Designing a minibinder for a Chlorellaceae peptidase S26 protein

The target is a peptidase S26 domain-containing protein from the green algal family Chlorellaceae. The site lies near its N-terminus, where helices and short loops present a largely nonpolar surface with a few polar and charged side chains.

Target sequence: MAHRAPSMRYMGLKVVQGLQEAAAALSSATASLPEAMQRGLDAYRRQLTSVMLLTGAAMAPTLNPKGSSQPDSVERLLVRLLPRPSERTVFTGDVVAFASPLTLAAAAAPGGGGLAGALGLPPGGAAAAAAAEDAAERLANTMVRRVAAMPGDELVTGEDEEAAGFESLVVPEGHCWVLADNAQLEPPRVIDSRAFGLLPLSAIVGRVLYCARSHTDHGPVENSEEGMAADAPVLEAELDVEALCSD

Starting binder, 70 residues with two helices: PSPREEERAELRFQLMMELFDLIVQLIFFVVVVVVKGVPINEETLNVGRDIVRKFEGHFERVREFKEKFA

Computed backbone of the complex, before any changes:
């Protein structure tokens, strides 16, 4: 009965997403014009957000603040999907979801029996193969951290007290530096760029917009000013607190 | 509002959203063909014809709406 009136900014974002998908399909030369049109229309009709589950204490108190005291605590996140992450769409201060480079590197290690070797399992046998596949599923590699630096930013990576100087690194193009919000955790108890180094921007899945623990404990995530401005029409159009808390 | 007024408003909204979707399809077709330099062959013409048929169907539904609630 009640009609939704999505903003023109929101509708524009959906049209652009559809056009980008159609153009990409044709550029790949794997799709005909009708197929590329259909992929574009499907992308245009798709929601710009998705729901993800967060565990662990790495982002406390910003996300999952009970994660330190309740290891099985889970928080539901509304994530703005970013299919083409870049310096134009991701900014310092954004809370991002991304594919963990450590899990992918460990699984691909040569001479270690592949995934079984990375997990310390013996190679061979049907039982060992089944255990390795189950372990790979448990190595779900999506992590959530805050962008601390973007390309061109200078990072102080260490201190040389004998030379009274600092070690530093300028973030190279196509990469960023991400940190956990939980100030009480340090490596190795927390995994972020201090442990795995630079994160490719291409590994970013999306920006976290909203978090929910219950119908009475939920709220927006503070991201960069630029990110929040870009996402405001998406959050307005796609946030459904009842659905987020129930799913 | 009355049940008839609610039905009219809902159908009008549906027709507006359908038209916007068809305009998006047309924009996608024009932009993709022009920008990507897709050759004008029978496949391309068929895609264009399908979009035209969808517009024709939409305008007939608009005409039916206007007659129903005139």
């Amino acid at each position: 009965m009640a009609h939704r009136a999505p903003s023109m900014r929101y509708m524009g974002l959906k049209v652009v997403q559809g056009l980008q998908e159609a153009a990409a399909a044709l550029s790949s030369a794997t799709a005909s014009l009708p197929e590329a049109m259909q992929r574009g229309l499907d992308a245009y009709r798709r929601q710009l957000t998705s729901v993800m589950l967060l565990t662990g204490a790495a982002m406390a108190p910003t996300l999952n603040p009970k994660g330190s005291s309740q290891p099985d605590s889970v928080e539901r996140l509304l994530v703005r999907l970013l299919p083409r992450p870049s310096e134009r769409t991701v900014f310092t201060g954004d809370v991002v979801a991304f594919a963990s480079p450590l899990t992918l590197a460990a699984a691909a290690a040569p001479g270690g029996g592949g995934l079984a070797g990375a997990l310390g399992l013996p190679p061979g046998g049907a039982a060992a193969a089944a255990a390795a596949e189950d372990a790979a599923e448990r190595l779900a590699n999506t992590m959530v951290r805050r962008v601390a630096a973007m390309p061109g930013d200078e990072l102080v990576t260490g201190e040389d007290e004998e030379a009274a100087g600092f070690e530093s690194l300028v973030v190279p193009e196509g990469h960023c530096w991400v940190l956990a919000d939980n100030a009480q955790l340090e490596p190795p108890r927390v995994i972020d760029s201090r442990a795995f180094g630079l994160l490719p921007l291409s590994a970013i899945v999306g920006r976290v917009l909203y978090c929910a623990r219950s119908h009475t404990d939920h709220g927006p995530v503070e991201n960069s000013e630029e990110g929040m401005a870009a996402d405001a029409p998406v959050l307005e159009a796609e946030l459904d607190v009842e659905a987020l808390c129930s799913d | 509002p009355s049940p008839r007024e609610e039905e009219r408003a809902e159908l009008r909204f549906q027709l507006m959203m359908e038209l916007f979707d068809l305009i998006v399809q047309l924009i996608f077709f024009v932009v993709v063909v022009v920008v990507k330099g897709v050759p004008i062959n029978e496949e391309t013409l068929n895609v264009g014809r399908d979009i035209v048929r969808k517009f024709e169907g939409h305008f007939e539904r608009v005409r039916e709406f206007k007659e129903k609630f005139a």

All structures and binding outcomes here are computer predictions, not measurements. Each design adds binder mutations to the best sequence so far, called the working design, and is compared with it.

1. Does V47S help, hurt or make no difference? Result: It hurts predicted binding. Val47, on the binder's second helix, rests against target Leu33 and Pro34. With serine there, the binder cannot be placed reliably on the target. A small polar side chain probably covers this greasy patch poorly, and valine stays.

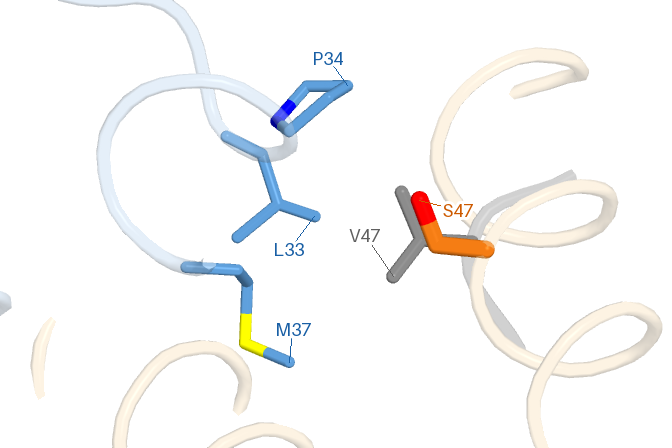
V47S beside target Leu33, Pro34 and Met37, with the old side chain gray, the new one orange and target residues blue. The close-ups each come from a single predicted structure, whose polar contacts are dashed; the discussion ignores those that don't recur across predictions.

2. Is E6L+V24Y better, worse or a tie? Result: Far worse, by prediction. On the binder's first helix, Glu6 has no lasting contact, while Val24 lies against target Tyr44. The variant yields no trustworthy bound structure and is dropped. A bulky tyrosine may crowd the interface, though this design alone cannot separate the mutations.

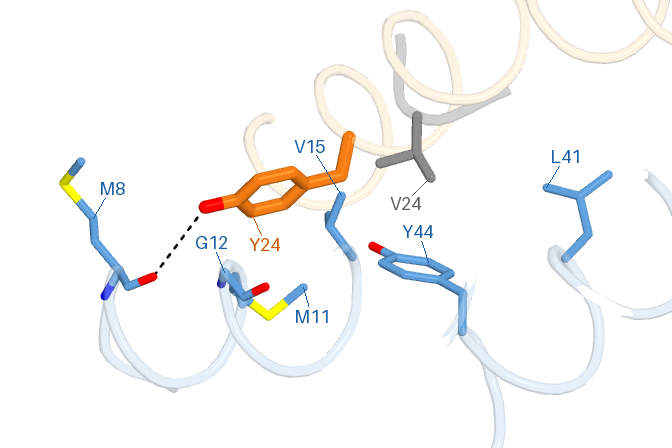
V24Y among target Met11, Val15, Leu41 and Tyr44.

3. How does E10F+F28Y affect affinity? Result: There is no discernible effect on computed affinity. Binder Tyr28 keeps the phenylalanine's contacts with target Gly18, Leu19, Met37, Gly40, Leu41 and Tyr44, adds Val15, and hydrogen-bonds to the backbone of Val15 and Leu19. Binder Phe20 also reaches Val15. However, target His3 loses its hydrogen bond with binder Glu10 and its contact with binder Phe13. Gains and losses may cancel, and neither mutation is kept.

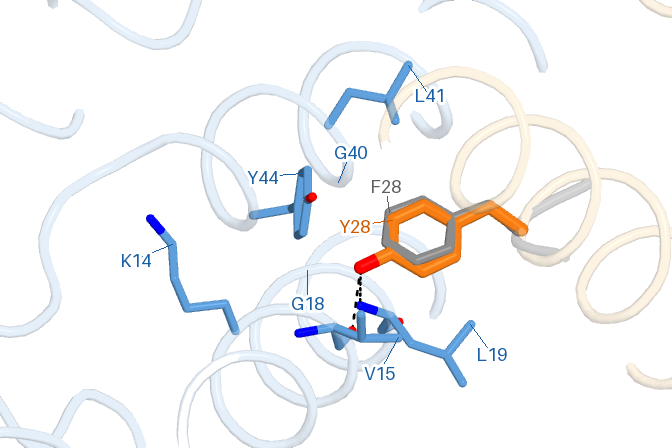
F28Y among target Val15, Gly18, Leu19, Leu41 and Tyr44.

4. Is the E6L variant a poorer binder than the working design? Result: No, it is predicted to be about equivalent. Neither glutamate nor leucine at binder position 6 holds a stable contact with the target, and Glu6 stays. This points to V24Y as the likely cause of the loss in design 2.

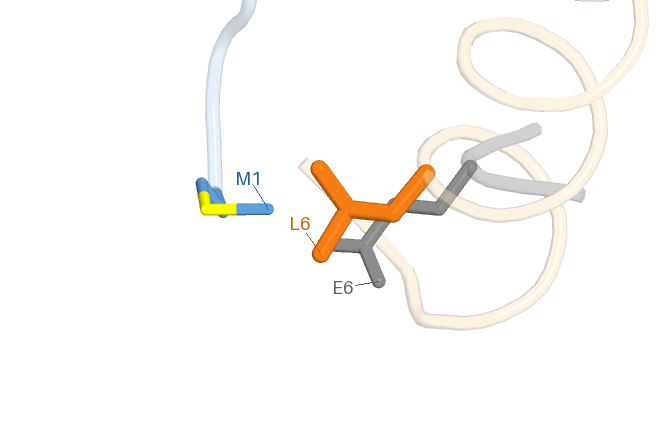
E6L with target Met1.

5. Any binding penalty from F28I? Result: None; the prediction is a bonus. Ile28, on the binder's first helix, keeps target Gly18, Leu19, Met37 and Gly40 but gives up Leu41 and Tyr44, while binder Val24 gains target Val15. Glycines let a neighboring helix approach closely, and a compact aliphatic side chain may fit there more comfortably than an aromatic ring. F28I joins the working design.

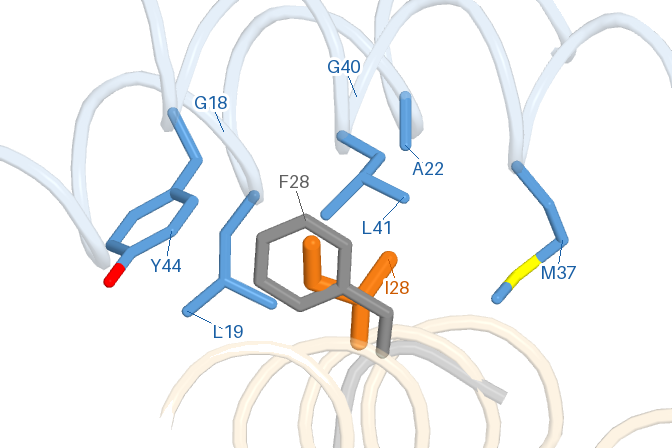
F28I among target Gly18, Leu19, Met37, Gly40, Leu41 and Tyr44.

6. Is D21A helpful, harmful or neutral? Result: Harmful to modelled binding. Asp21, on the binder's first helix, forms a salt bridge with target Arg45. Alanine has no charge and only grazes target Leu41, Tyr44 and Arg45, and binder Val24 also loses target Val15. The missing charge pair is the likeliest explanation, and the mutation is dropped.

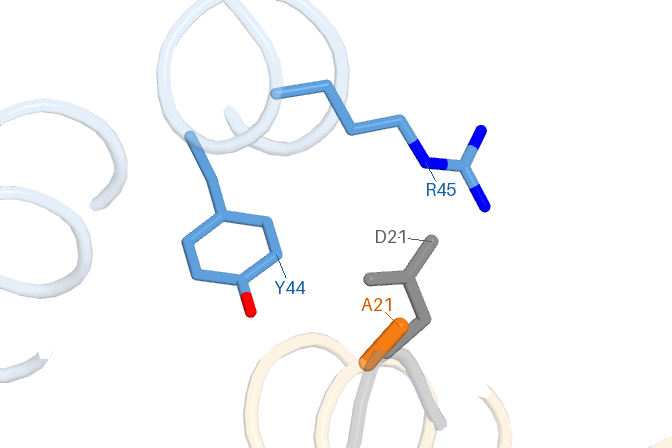
D21A beside target Tyr44 and Arg45.

7. Which tag fits I51M: better, worse or tie? Result: Worse, as computed. Isoleucine and methionine at this position on the binder's second helix both merely brush target Met37. Elsewhere, binder Ile28 loses target Gly18, which hints at an indirect shift, but the local contacts do not explain the result. Ile51 stays.

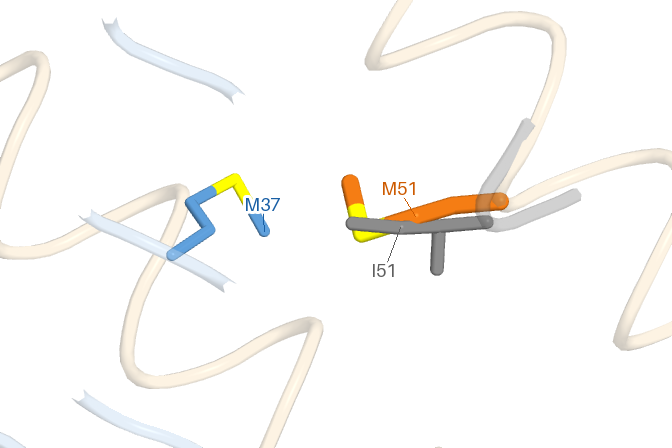
I51M near target Met37.

8. What does E10L do to affinity? Result: Predicted affinity decreases. Glu10, early in the binder's first helix, hydrogen-bonds to target His3. Leucine cannot make that bond and finds no lasting contact in its place, so Glu10 stays. The bond appears useful, and its loss in design 3 may have been offset by the accompanying F28Y.

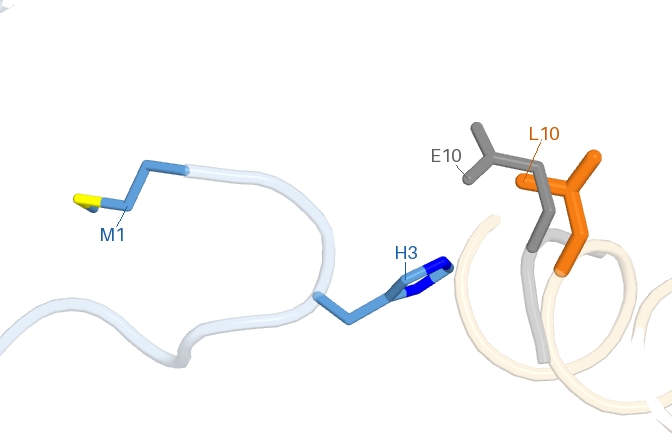
E10L near target Met1 and His3.

9. Does I28R+K36E make a poorer binder than the working design? Result: Yes, a far poorer one is predicted. Binder Ile28 sits among target Gly18, Leu19, Met37 and Gly40, while binder Lys36, at the end of the first helix, touches target Ala23 and hydrogen-bonds to Ser27. The variant has no dependable placement and is discarded. Burying a long, charged arginine in nonpolar surroundings is plausibly costly, but the charge reversal at 36 may contribute.

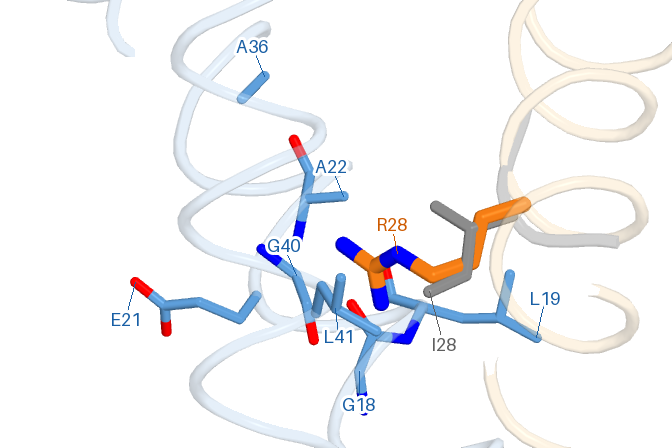
I28R laid onto the earlier design's pose, among target Gly18, Leu19, Ala22 and Gly40.

10. Is there a binding penalty from V38E+E43D? Result: Yes, a large predicted penalty. Val38, in the binder's loop, lightly meets target Leu26 and Leu33, and Glu43, on its second helix, leans on target Pro34. No reliable complex emerges for the variant. Glutamate may bring unwelcome charge near the leucines, and the shorter aspartate may fail to reach the proline. Neither is tested alone or kept.

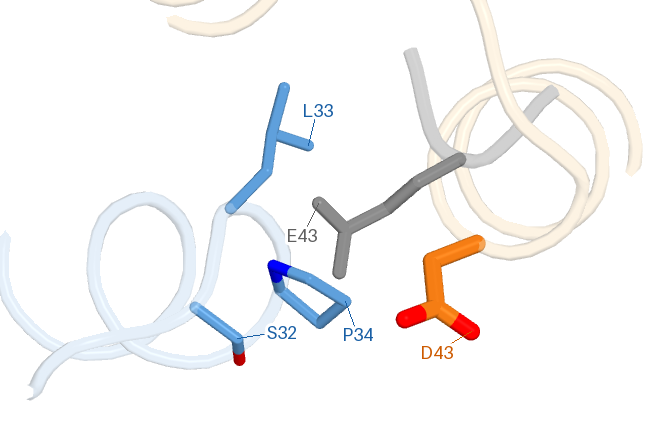
E43D beside target Ser32, Leu33 and Pro34.

11. Does F13Y+V32L help, hurt or leave binding unchanged? Result: It helps, according to the prediction. On the binder's first helix, Tyr13 touches target His3 as phenylalanine does. Binder Val32 reaches only target Leu26, whereas Leu32 adds Ala22, Leu33 and Met37. Binder Ile27, Val38 and Val47 gain target Leu19, Leu33 and Met37 respectively, although binder Val24 loses target Val15 and binder Ile28 loses target Gly18. The longer leucine may fill this nonpolar hollow better, but neither mutation is isolated. Both enter the working design.

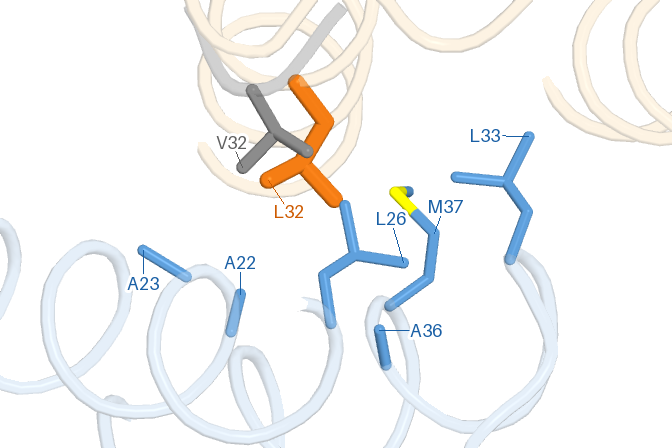
V32L among target Ala22, Leu26, Leu33 and Met37.

12. Does L32Y+K36S come out better, worse or tied? Result: Far worse in computed binding. In the working design, Leu32 nestles among target Ala22, Leu26, Leu33 and Met37, and Lys36 touches target Ala23. The variant cannot be positioned with confidence and is set aside. Tyrosine may be too large and polar for the hollow, and serine too short to replace lysine; their shares of the loss are unknown.

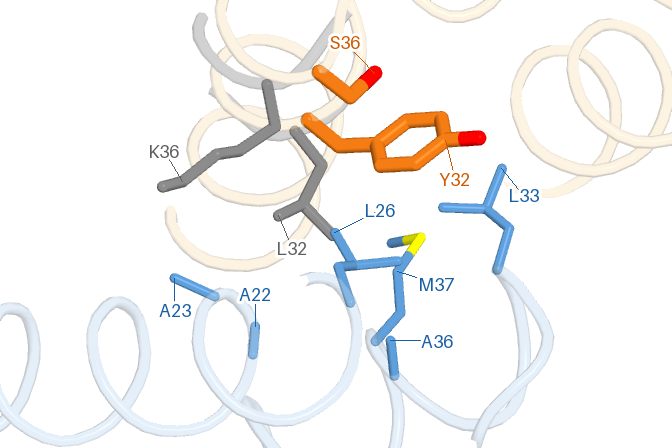
L32Y+K36S near target Ala22, Ala23, Leu26, Leu33 and Met37.

13. What is the effect of D21E+V24T on affinity? Result: Modelled affinity increases. Binder Glu21 keeps the salt bridge with target Arg45 and, being a methylene longer, also lies against Leu41 and Tyr44. Binder Thr24, similar in size to valine, keeps target Tyr44 and adds Val15. Binder Met17 gains target Pro6 and Met11, and binder Phe20 also gains Met11, while binder Val47 loses target Met37. The first helix may sit more snugly, though the credit belongs to the pair. Both are carried forward.

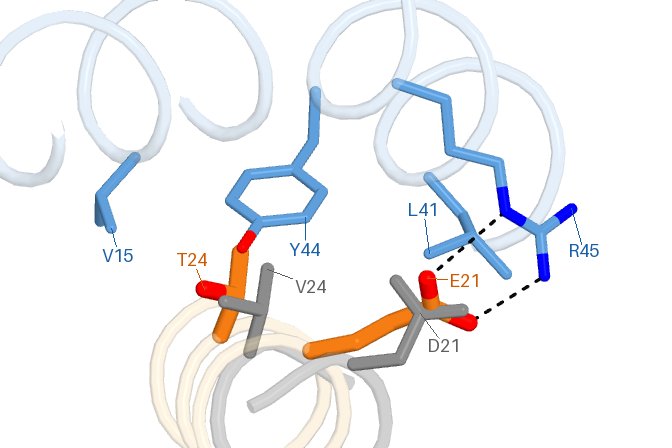
D21E+V24T beside target Val15, Leu41, Tyr44 and Arg45.

14. Is T24I+V47I a poorer binder than the working design? Result: Yes, it is expected to be far poorer. Binder Ile24 keeps target Val15 and Tyr44, and binder Ile47 adds target Met37 to Leu33 and Pro34. Binder Phe29 and Lys36 gain target Leu33 and Leu26 respectively. Toward the other end, binder Met16 loses target Ala5, and binder Met17 loses target Pro6 and Met11. Extra bulk at either position may tilt the binder away from the target's N-terminal segment. Neither mutation is kept.

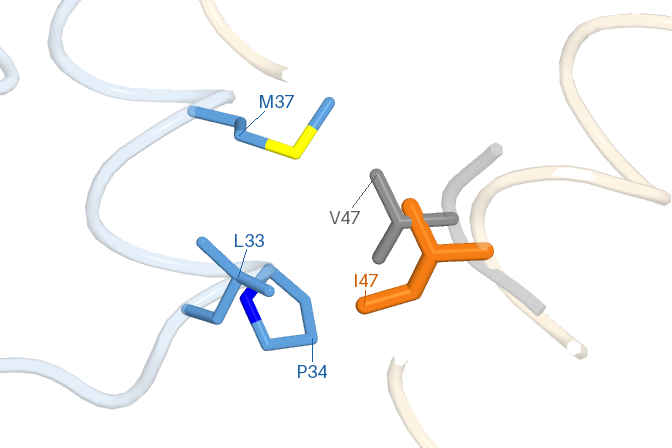
V47I beside target Leu33, Pro34 and Met37.

15. Does I27Q+V47F carry a binding penalty? Result: Yes, a large one is computed. Ile27, on the binder's first helix, rests on target Val15, whereas polar glutamine only skims Val15 and Leu19. Binder Phe47 keeps target Pro34 but trades Leu33 for Met37. Binder Leu32 exchanges target Ala23 for Met37, and binder Lys36 gains target Leu26. Lost nonpolar contact at 27, an oversized ring at 47, or both could be responsible. The working design stands.

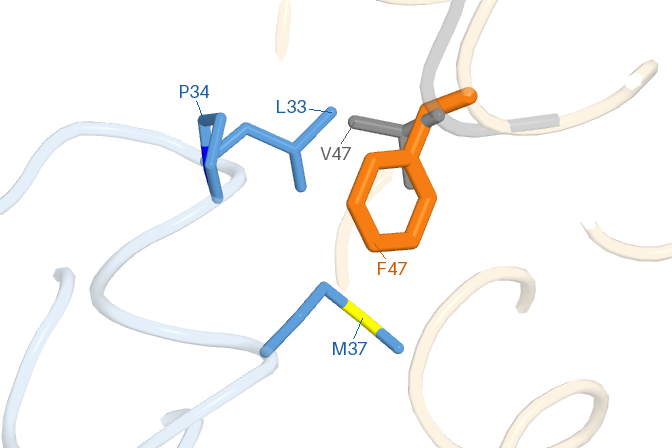
V47F beside target Leu33, Pro34 and Met37.

The best overall is design 13, which carries F13Y+D21E+V24T+F28I+V32L and is predicted to bind far better than the start, with a confidently modelled interface.

Final sequence: PSPREEERAELRYQLMMELFELITQLIIFVVLVVVKGVPINEETLNVGRDIVRKFEGHFERVREFKEKFA

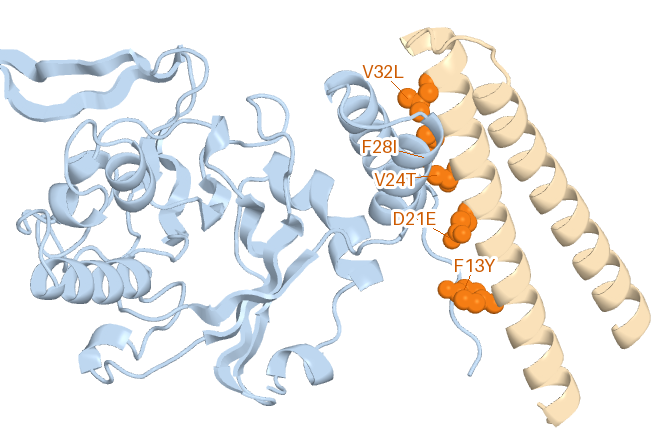
The final complex, with the target pale blue, the binder pale orange and side chains that differ from the start as orange spheres.

What does this target want from a binder? The predictions favor a long helix with a closely fitted nonpolar face. Binder Ile28 suits the surface around target Gly18, Leu19, Met37 and Gly40, and binder Leu32, adopted together with Tyr13, sits by target Leu26 and Leu33. Binder Ile27, Phe29 and Val31 extend that face, while Met16, Met17 and Phe20 cover the target's stretch from Ala5 to Met11. On the binder's second helix, valine is the best residue tried at 47, facing target Leu33 and Pro34.

Among polar residues, the predictions favor an acid at binder position 21 opposite target Arg45, best as glutamate paired with a small threonine at 24, and glutamate over leucine at 10, near target His3. They disfavor alanine at 21, serine at 47 and methionine at 51. On the less certain evidence of paired mutations, they also argue against extra bulk at 24 or 47, tyrosine at 32, glutamine at 27, and charge at 28 or 38.